# A minibinder against a fungal NAD+ kinase

NAD+ kinase phosphorylates NAD+ to make NADP+. The target here came from a Eurotiomycetes fungus, and its sequence may represent a single domain.

Target sequence: MVVTLGGDGTILRASSLFATCHNVPPMLSFSMGTLGFLGEWKFDEYKRAFREVYMSGSVAGDRTPVLDNVQSAVADEEVESQMGPTGWSSVRGKSMGSTRGARILMRNRLRVGLFTPDGELVNTPTNGNMADIEGPNGRVYAMNEVLIHRGKEPHLAVLDVFVGGRFLTEAVADGMIVSTPTGSTAYSLSSGGSIVHPLVPSLLLTPVCARSLSFRPLVLPSSTPITLRLSPKNRGREVEVSIDGKNMGQGMAVGMEVRVWDEEIRHGKNDWRGGVPCVMRRTIGVTDDGFVGGLNSLLKFNYPFGAD

Starting 63-residue binder: MLDPDEIEFLKAPPEKSDGGIILVFIEFPDNRFIIVFDGDDPEPSRKFLDLIVEFLEEFDELR

Predicted starting complex, target first:
Amino acid sequence: MVVTLGGDGTILRASSLFATCHNVPPMLSFSMGTLGFLGEWKFDEYKRAFREVYMSGSVAGDRTPVLDNVQSAVADEEVESQMGPTGWSSVRGKSMGSTRGARILMRNRLRVGLFTPDGELVNTPTNGNMADIEGPNGRVYAMNEVLIHRGKEPHLAVLDVFVGGRFLTEAVADGMIVSTPTGSTAYSLSSGGSIVHPLVPSLLLTPVCARSLSFRPLVLPSSTPITLRLSPKNRGREVEVSIDGKNMGQGMAVGMEVRVWDEEIRHGKNDWRGGVPCVMRRTIGVTDDGFVGGLNSLLKFNYPFGAD
Amino acid sequence: MLDPDEIEFLKAPPEKSDGGIILVFIEFPDNRFIIVFDGDDPEPSRKFLDLIVEFLEEFDELR
Repeated sequence: MVVTLGGDGTILRASSLFATCHNVPPMLSFSMGTLGFLGEWKFDEYKRAFREVYMSGSVAGDRTPVLDNVQSAVADEEVESQMGPTGWSSVRGKSMGSTRGARILMRNRLRVGLFTPDGELVNTPTNGNMADIEGPNGRVYAMNEVLIHRGKEPHLAVLDVFVGGRFLTEAVADGMIVSTPTGSTAYSLSSGGSIVHPLVPSLLLTPVCARSLSFRPLVLPSSTPITLRLSPKNRGREVEVSIDGKNMGQGMAVGMEVRVWDEEIRHGKNDWRGGVPCVMRRTIGVTDDGFVGGLNSLLKFNYPFGAD
Repeated sequence: MLDPDEIEFLKAPPEKSDGGIILVFIEFPDNRFIIVFDGDDPEPSRKFLDLIVEFLEEFDELR
């Protein structure tokens, strides 16, 4: 189990430790201040939160695969106390009895590969310095986004954009973001992208300071493969590639491609693969996932004029 | 009851950030915990560690 003490940035950093791993441990996250978008618990709840999660499951190291089972096998727990089975999962606890369980939000990731002009996958580890021993070779996972950016190059990046295997457009911009719904409140938001609820099965394609105002951010089905190719028209030698705010170290040269897919989430009885399992705050009488609270706090929708 | 010598703590140094990220790896016979901090104050992590120890002592008594 991973425990984060901080905010959304701490959760992102913790998830980046598993950027090359298909199997991510459950995350129990605490805010030390203002609650963010990622469903953190208030730290003063830490005793209750830990008991709810750890006593809710087998403490003897039993890793029951709960996500697919929760959708199909958890009806008695869900009927009694939950927000409903629509994209939410419950983990049963020994000390909580059969009537209570921890709530898990499975956050989708992007699967990202860098390819040579000849179509060969570049083995580019993240700053976590781990090979993906459980997943496809040389690929990394992003919880928030992959960013292609000109960096220090004085000329705009020139990218050929492919959506669903079809050429969409030539993008001339500072960069391009492919984001998850989780990442919609991060760099994509700052670049004009929409805020997307984590339960919406989508991805976002958001240009960074595009030369053409006609290139609007896109929200696409999560299953839509995206290819970004550095055009021969690009004046610089390469552009930077970052995953979840960390530079991949390997630049993208002309004719190279970043290919992006939805992470495949698989369920077996004892073998969970894919996604980031986030333990959600469970408060009796509260029906939200902390998303609305995050909007109010971060974007100041309900703050009085001059309160900032 | 857990002996202090049976509790192994692997503390990573603060990460490269203004607030620092502290990684504490906690390995028990049956379980592994990774605690990730964002900040200079280690007190929240100590409280959480104390809770884990208290929980394991209660669990051992229930055996």

The target site comprised a strand running from Met1 to Leu5, helical faces spanning Thr10 to Phe18 and Tyr46 to Ser58, and loop residues including Met32 and Phe43. All structures and binding changes described here were computed, not measured. The starting binder, which had no reliable placement on the target, served as the first lead.

## I35R and F59Y

Binder Ile35, in the third strand, and Phe59, in the helix, had no assignable contacts. Predicted binding was unchanged by the pair. The variant also lacked a dependable pose and was set aside.

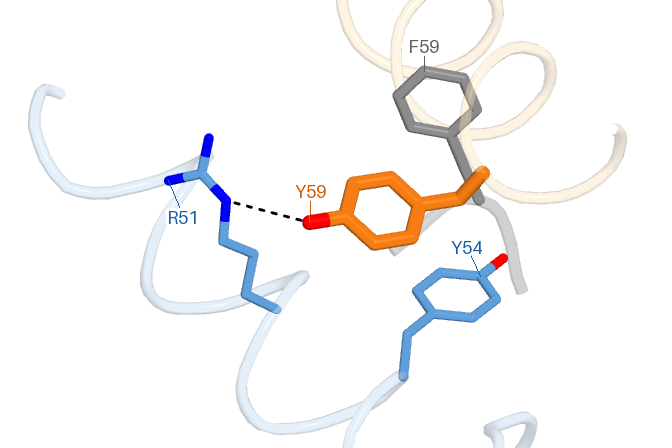
F59Y near target Arg51 and Tyr54, with the old side chain gray, the new one orange and target residues blue. These views use one predicted model apiece and draw its polar contacts as dashes; the text counts only contacts that most of the models share.

## I34F and F59A

This variant enlarged the binder's strand residue Ile34 and trimmed Phe59, neither with known partners. The prediction was about level with the current lead. Placement remained uncertain, and the starting design stayed.

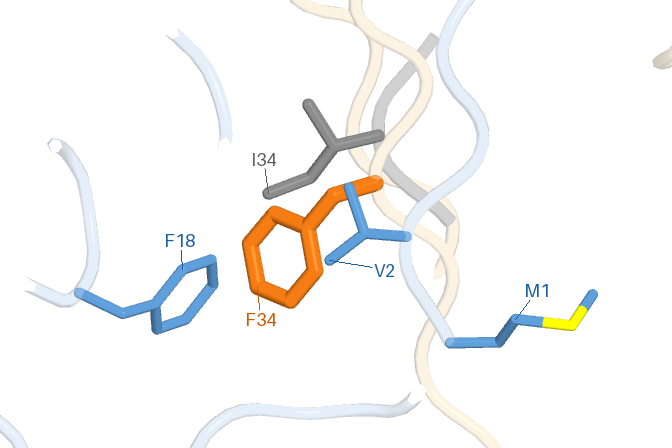
I34F with target Met1, Val2 and Phe18.

## N31E

Binder Asn31, at the start of the third strand, likewise had no defined contacts. Glutamate brought a large predicted gain, and this variant became the current lead. A confident pose emerged, with Glu31 against target Tyr54. The longer side chain may have reached the ring more easily, although that contact hardly explains so large a change.

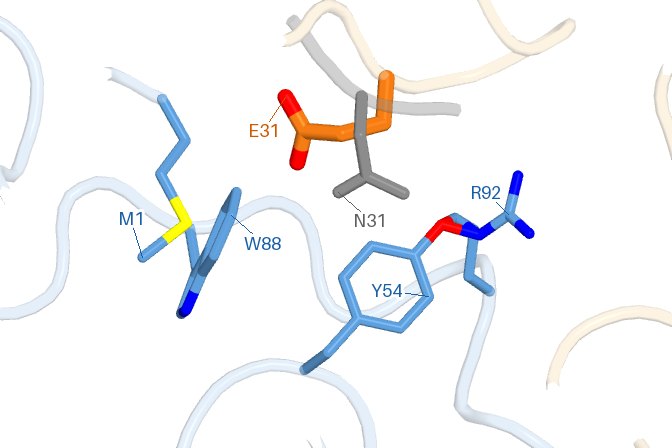
N31E with target Met1, Tyr54, Trp88 and Arg92.

## E31G and F59D

Binder Glu31 rested on target Tyr54, and Phe59 lay against target Arg51, Tyr54 and Met55. Replacing both sharply reduced predicted binding. The pose became unreliable again. Glycine removed a side chain and aspartate put charge in place of a ring, so either could have undermined packing around Tyr54.

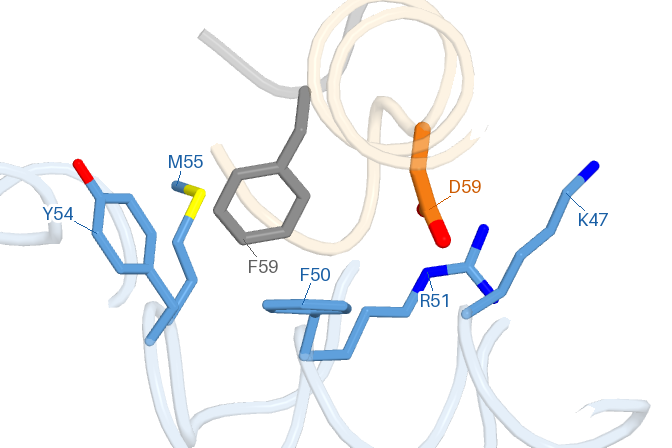
F59D with target Lys47, Phe50, Arg51, Tyr54 and Met55.

## F48M and F59Y

In the binder's helix, Phe48 touched target Met32 and Phe43, while Phe59 covered Arg51, Tyr54 and Met55. The variant came out behind in the prediction. The binder shifted, Met48 moved to target Val3, Tyr46 and Phe50, and Tyr59 had no stable partner. Flexible methionine may have favored a poorer register, but this pair did not separate the two effects.

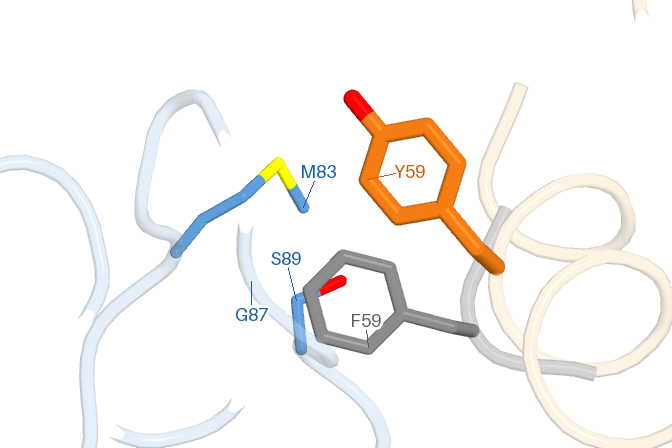
F59Y with target Met83, Gly87 and Ser89.

## L56I

Leu56 of the binder's helix contacted target Phe50. Its isomer caused a large predicted loss. Ile56 met Tyr54 instead, and the displaced binder gave up contacts with target Leu17 and Val3. Isoleucine branches closer to the backbone, which probably suited this helical position less well.

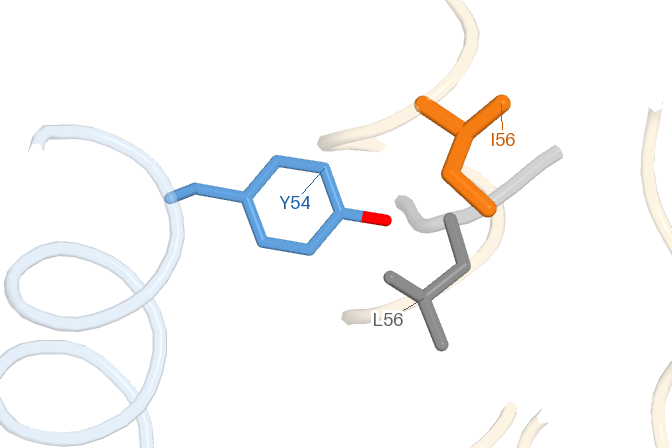
L56I beside target Tyr54.

## L51Y

Binder Leu51, also helical, sat against target Phe43 and Tyr46. Predicted binding was reduced with tyrosine. In a shifted pose, the ring touched target Tyr46, Lys47 and Phe50 but left Phe43, suggesting that it was too bulky for leucine's place.

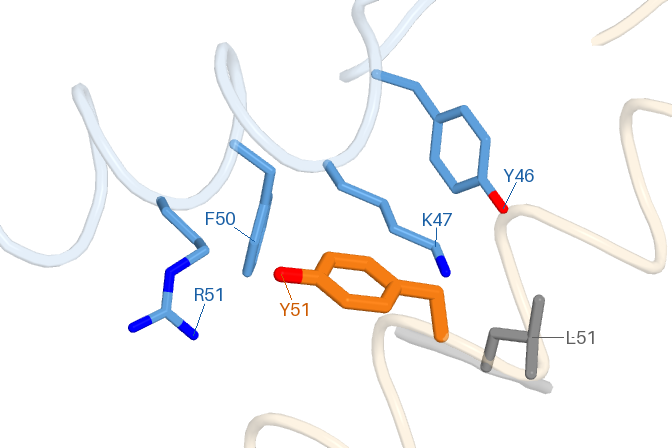
L51Y with target Tyr46, Lys47, Phe50 and Arg51.

## P44D and F59M

Binder Pro44 grazed target Met32, and Phe59 lay on Arg51, Tyr54 and Met55. The two substitutions produced a predicted loss. Asp44 made no lasting contact, and Met59 only brushed target Phe50. Thinner nonpolar packing at either end of the helix could have been responsible.

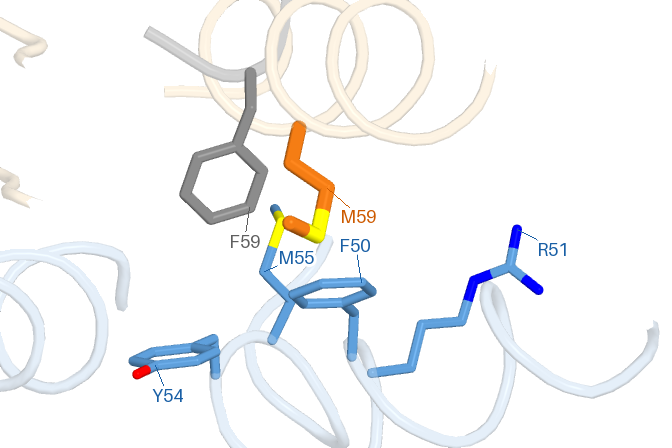
F59M with target Phe50, Arg51, Tyr54 and Met55.

## F33L and F37L

In the binder's third strand, Phe33 touched target Met1 and Tyr54, and Phe37 touched Leu5. The double leucine variant fell behind in the prediction. The pose moved, and although the Met1 and Leu5 contacts survived, Leu33 did not reach Tyr54. Losing that bridge between target strand and helix was a plausible cause, though F37L may have contributed.

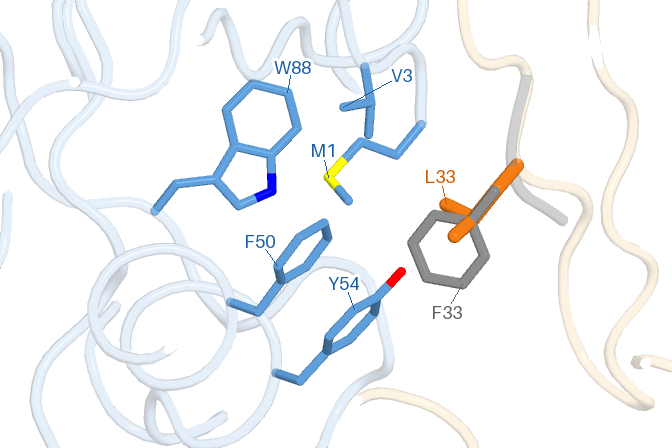
F33L with target Met1, Val3, Phe50, Tyr54 and Trp88.

## S45Y

Ser45, early in the binder's helix, lay against target Leu5. Tyrosine left predicted binding essentially unchanged, and the current lead was kept. Tyr45 only skimmed Leu5. As the binder shifted, Pro44 gained packing on target Met32 and Phe43 while Phe48 lost it, perhaps an even trade.

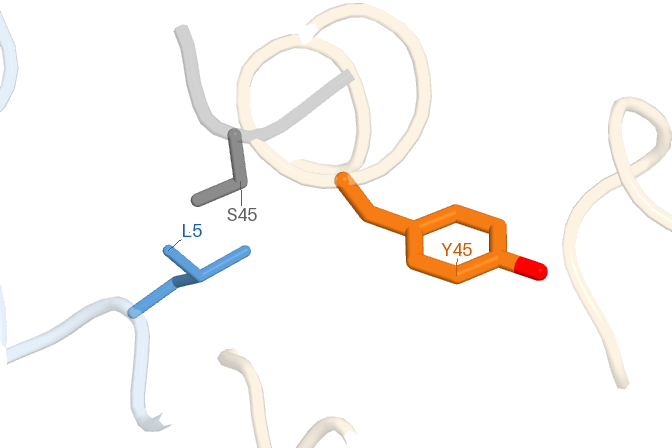
S45Y beside target Leu5.

## F59Y

Binder Phe59, on target Arg51, Tyr54 and Met55, was now changed alone. The prediction showed no real difference, and the substitution was not retained. Tyr59 kept only Tyr54, which apparently sufficed. This implicated F48M, alone or in combination, in the earlier pair's loss.

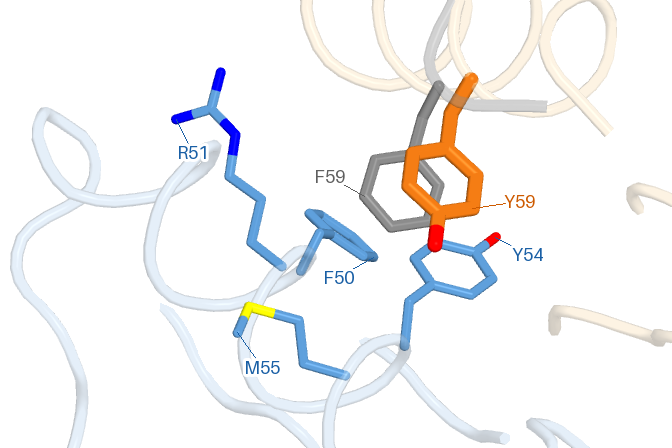
F59Y with target Phe50, Arg51, Tyr54 and Met55.

## L51M

This variant returned to binder Leu51 and its target partners, Phe43 and Tyr46. Methionine was neutral for predicted binding, so leucine stayed. Met51 kept both partners despite a shift in pose, suggesting that a pliable aliphatic chain fitted where tyrosine had not.

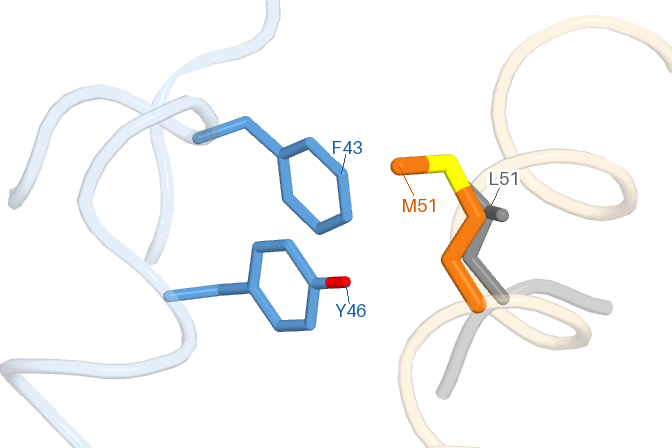
L51M with target Phe43 and Tyr46.

## S17L and F48Q

Ser17, in the binder's first strand, had no persistent contact, while Phe48 touched target Met32 and Phe43. Predicted binding improved, and both substitutions entered the current lead. Binder Leu17 made no stable contact either, and Gln48 kept the ring's partners. The adjusted pose added a backbone hydrogen bond from binder Asp18 to target Arg13, and a hydrogen bond from binder Glu31 to target Tyr54. These may explain the gain, which could not be assigned to either substitution.

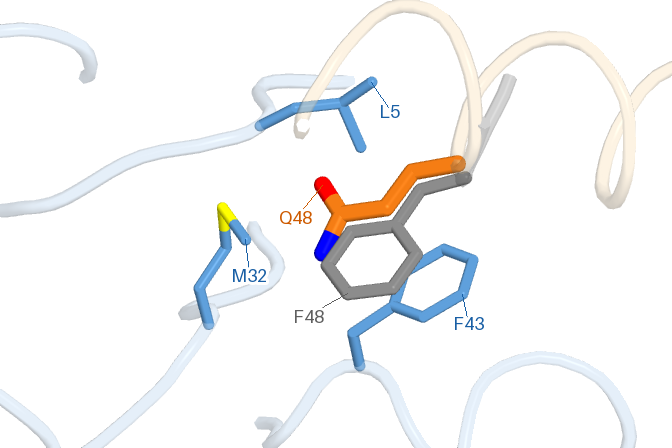
F48Q with target Leu5, Met32 and Phe43.

## F55Y and F59Y

In the current lead, binder Phe55 lay along target Tyr46, Lys47, Phe50 and Arg51, and Phe59 touched Phe50, Arg51 and Tyr54. The double tyrosine variant came out ahead in the prediction and took over as lead.

Tyr55 packed against target Tyr46, Lys47, Phe50 and Met55 and hydrogen-bonded to Arg51. Tyr59 lay on target Tyr54 and Met55 and hydrogen-bonded to Ser58. Binder Asp30, Glu31 and Phe33 gained packing, though Glu31 lost its hydrogen bond. Tyrosine probably suited this helix by combining a nonpolar ring with a hydroxyl for polar neighbors. F59Y alone had been neutral in an earlier lead, hinting at a role for F55Y without isolating it.

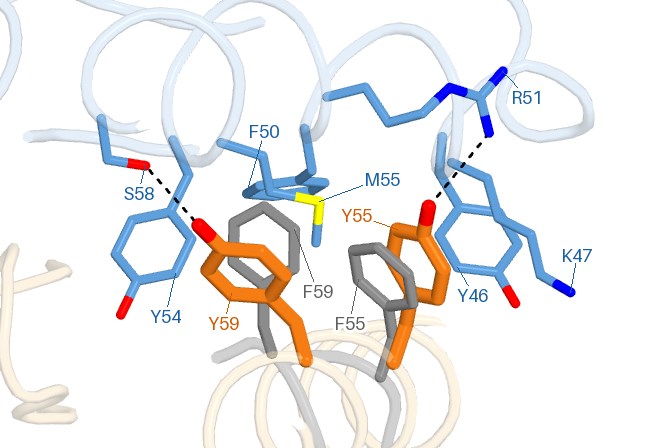
F55Y and F59Y with target Tyr46, Lys47, Phe50, Arg51, Tyr54, Met55 and Ser58.

## Y55W

Binder Tyr55 spanned target Tyr46, Lys47, Phe50 and Met55 and hydrogen-bonded to Arg51. Tryptophan greatly reduced predicted binding. Trp55 still packed along the helix but lost Met55 and the hydrogen bond, and the recently gained contacts of binder Asp30, Glu31 and Phe33 vanished. Since phenylalanine had managed without that bond, the indole's bulk was probably part of the cost.

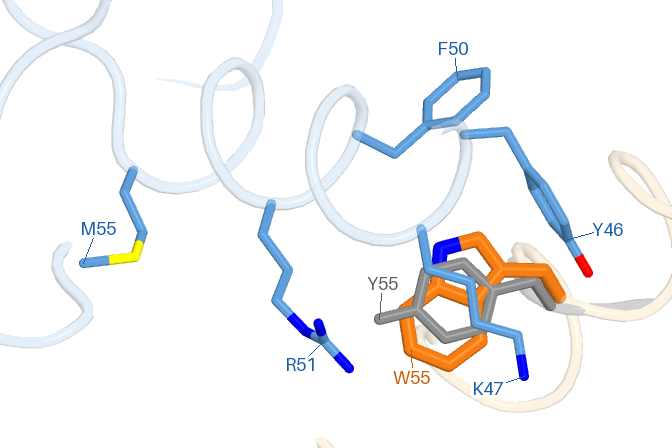
Y55W with target Tyr46, Lys47, Phe50, Arg51 and Met55.

## The final design

The best design carried S17L, N31E, F48Q, F55Y and F59Y. It had a confidently modelled interface and came out far ahead of the start in the prediction.

Final sequence: MLDPDEIEFLKAPPEKLDGGIILVFIEFPDERFIIVFDGDDPEPSRKQLDLIVEYLEEYDELR

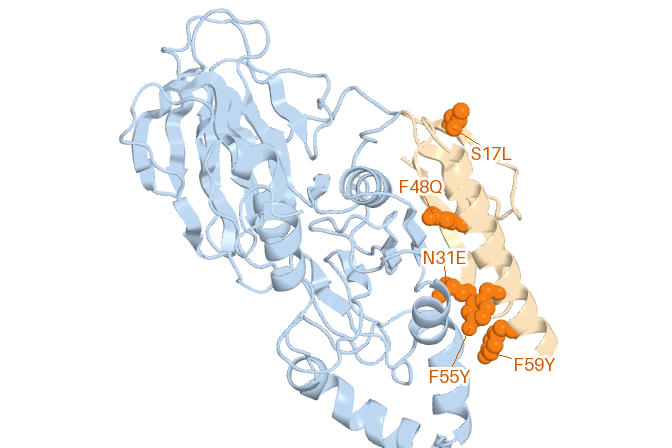
The final complex, with the target pale blue, the binder pale orange and side chains differing from the start as orange spheres.

## What the predictions favored

The models favored a binder strand paired with the target's: Arg32, Ile34 and Val36 made backbone hydrogen bonds along target Met1, Val3 and Leu5. Nonpolar side chains flanked that pairing, with Phe33 reaching target Phe50 and Tyr54, and Phe37 covering Leu5. Glutamate at binder position 31, against target Tyr54, gave the clearest single predicted gain.

Along the binder's helix, the predictions favored leucine or methionine at 51 against target Phe43 and Tyr46, leucine at 56 against Phe50, and tyrosines together at 55 and 59, reaching Arg51 and Ser58. Glutamine served at 48 when accompanied by S17L. The substitutions to avoid were tyrosine at 51, tryptophan at 55 and isoleucine at 56. Combinations that removed the rings at 33 and 37, or the ring at 59, from the docked binder were also disfavored, as was methionine at 48 paired with F59Y.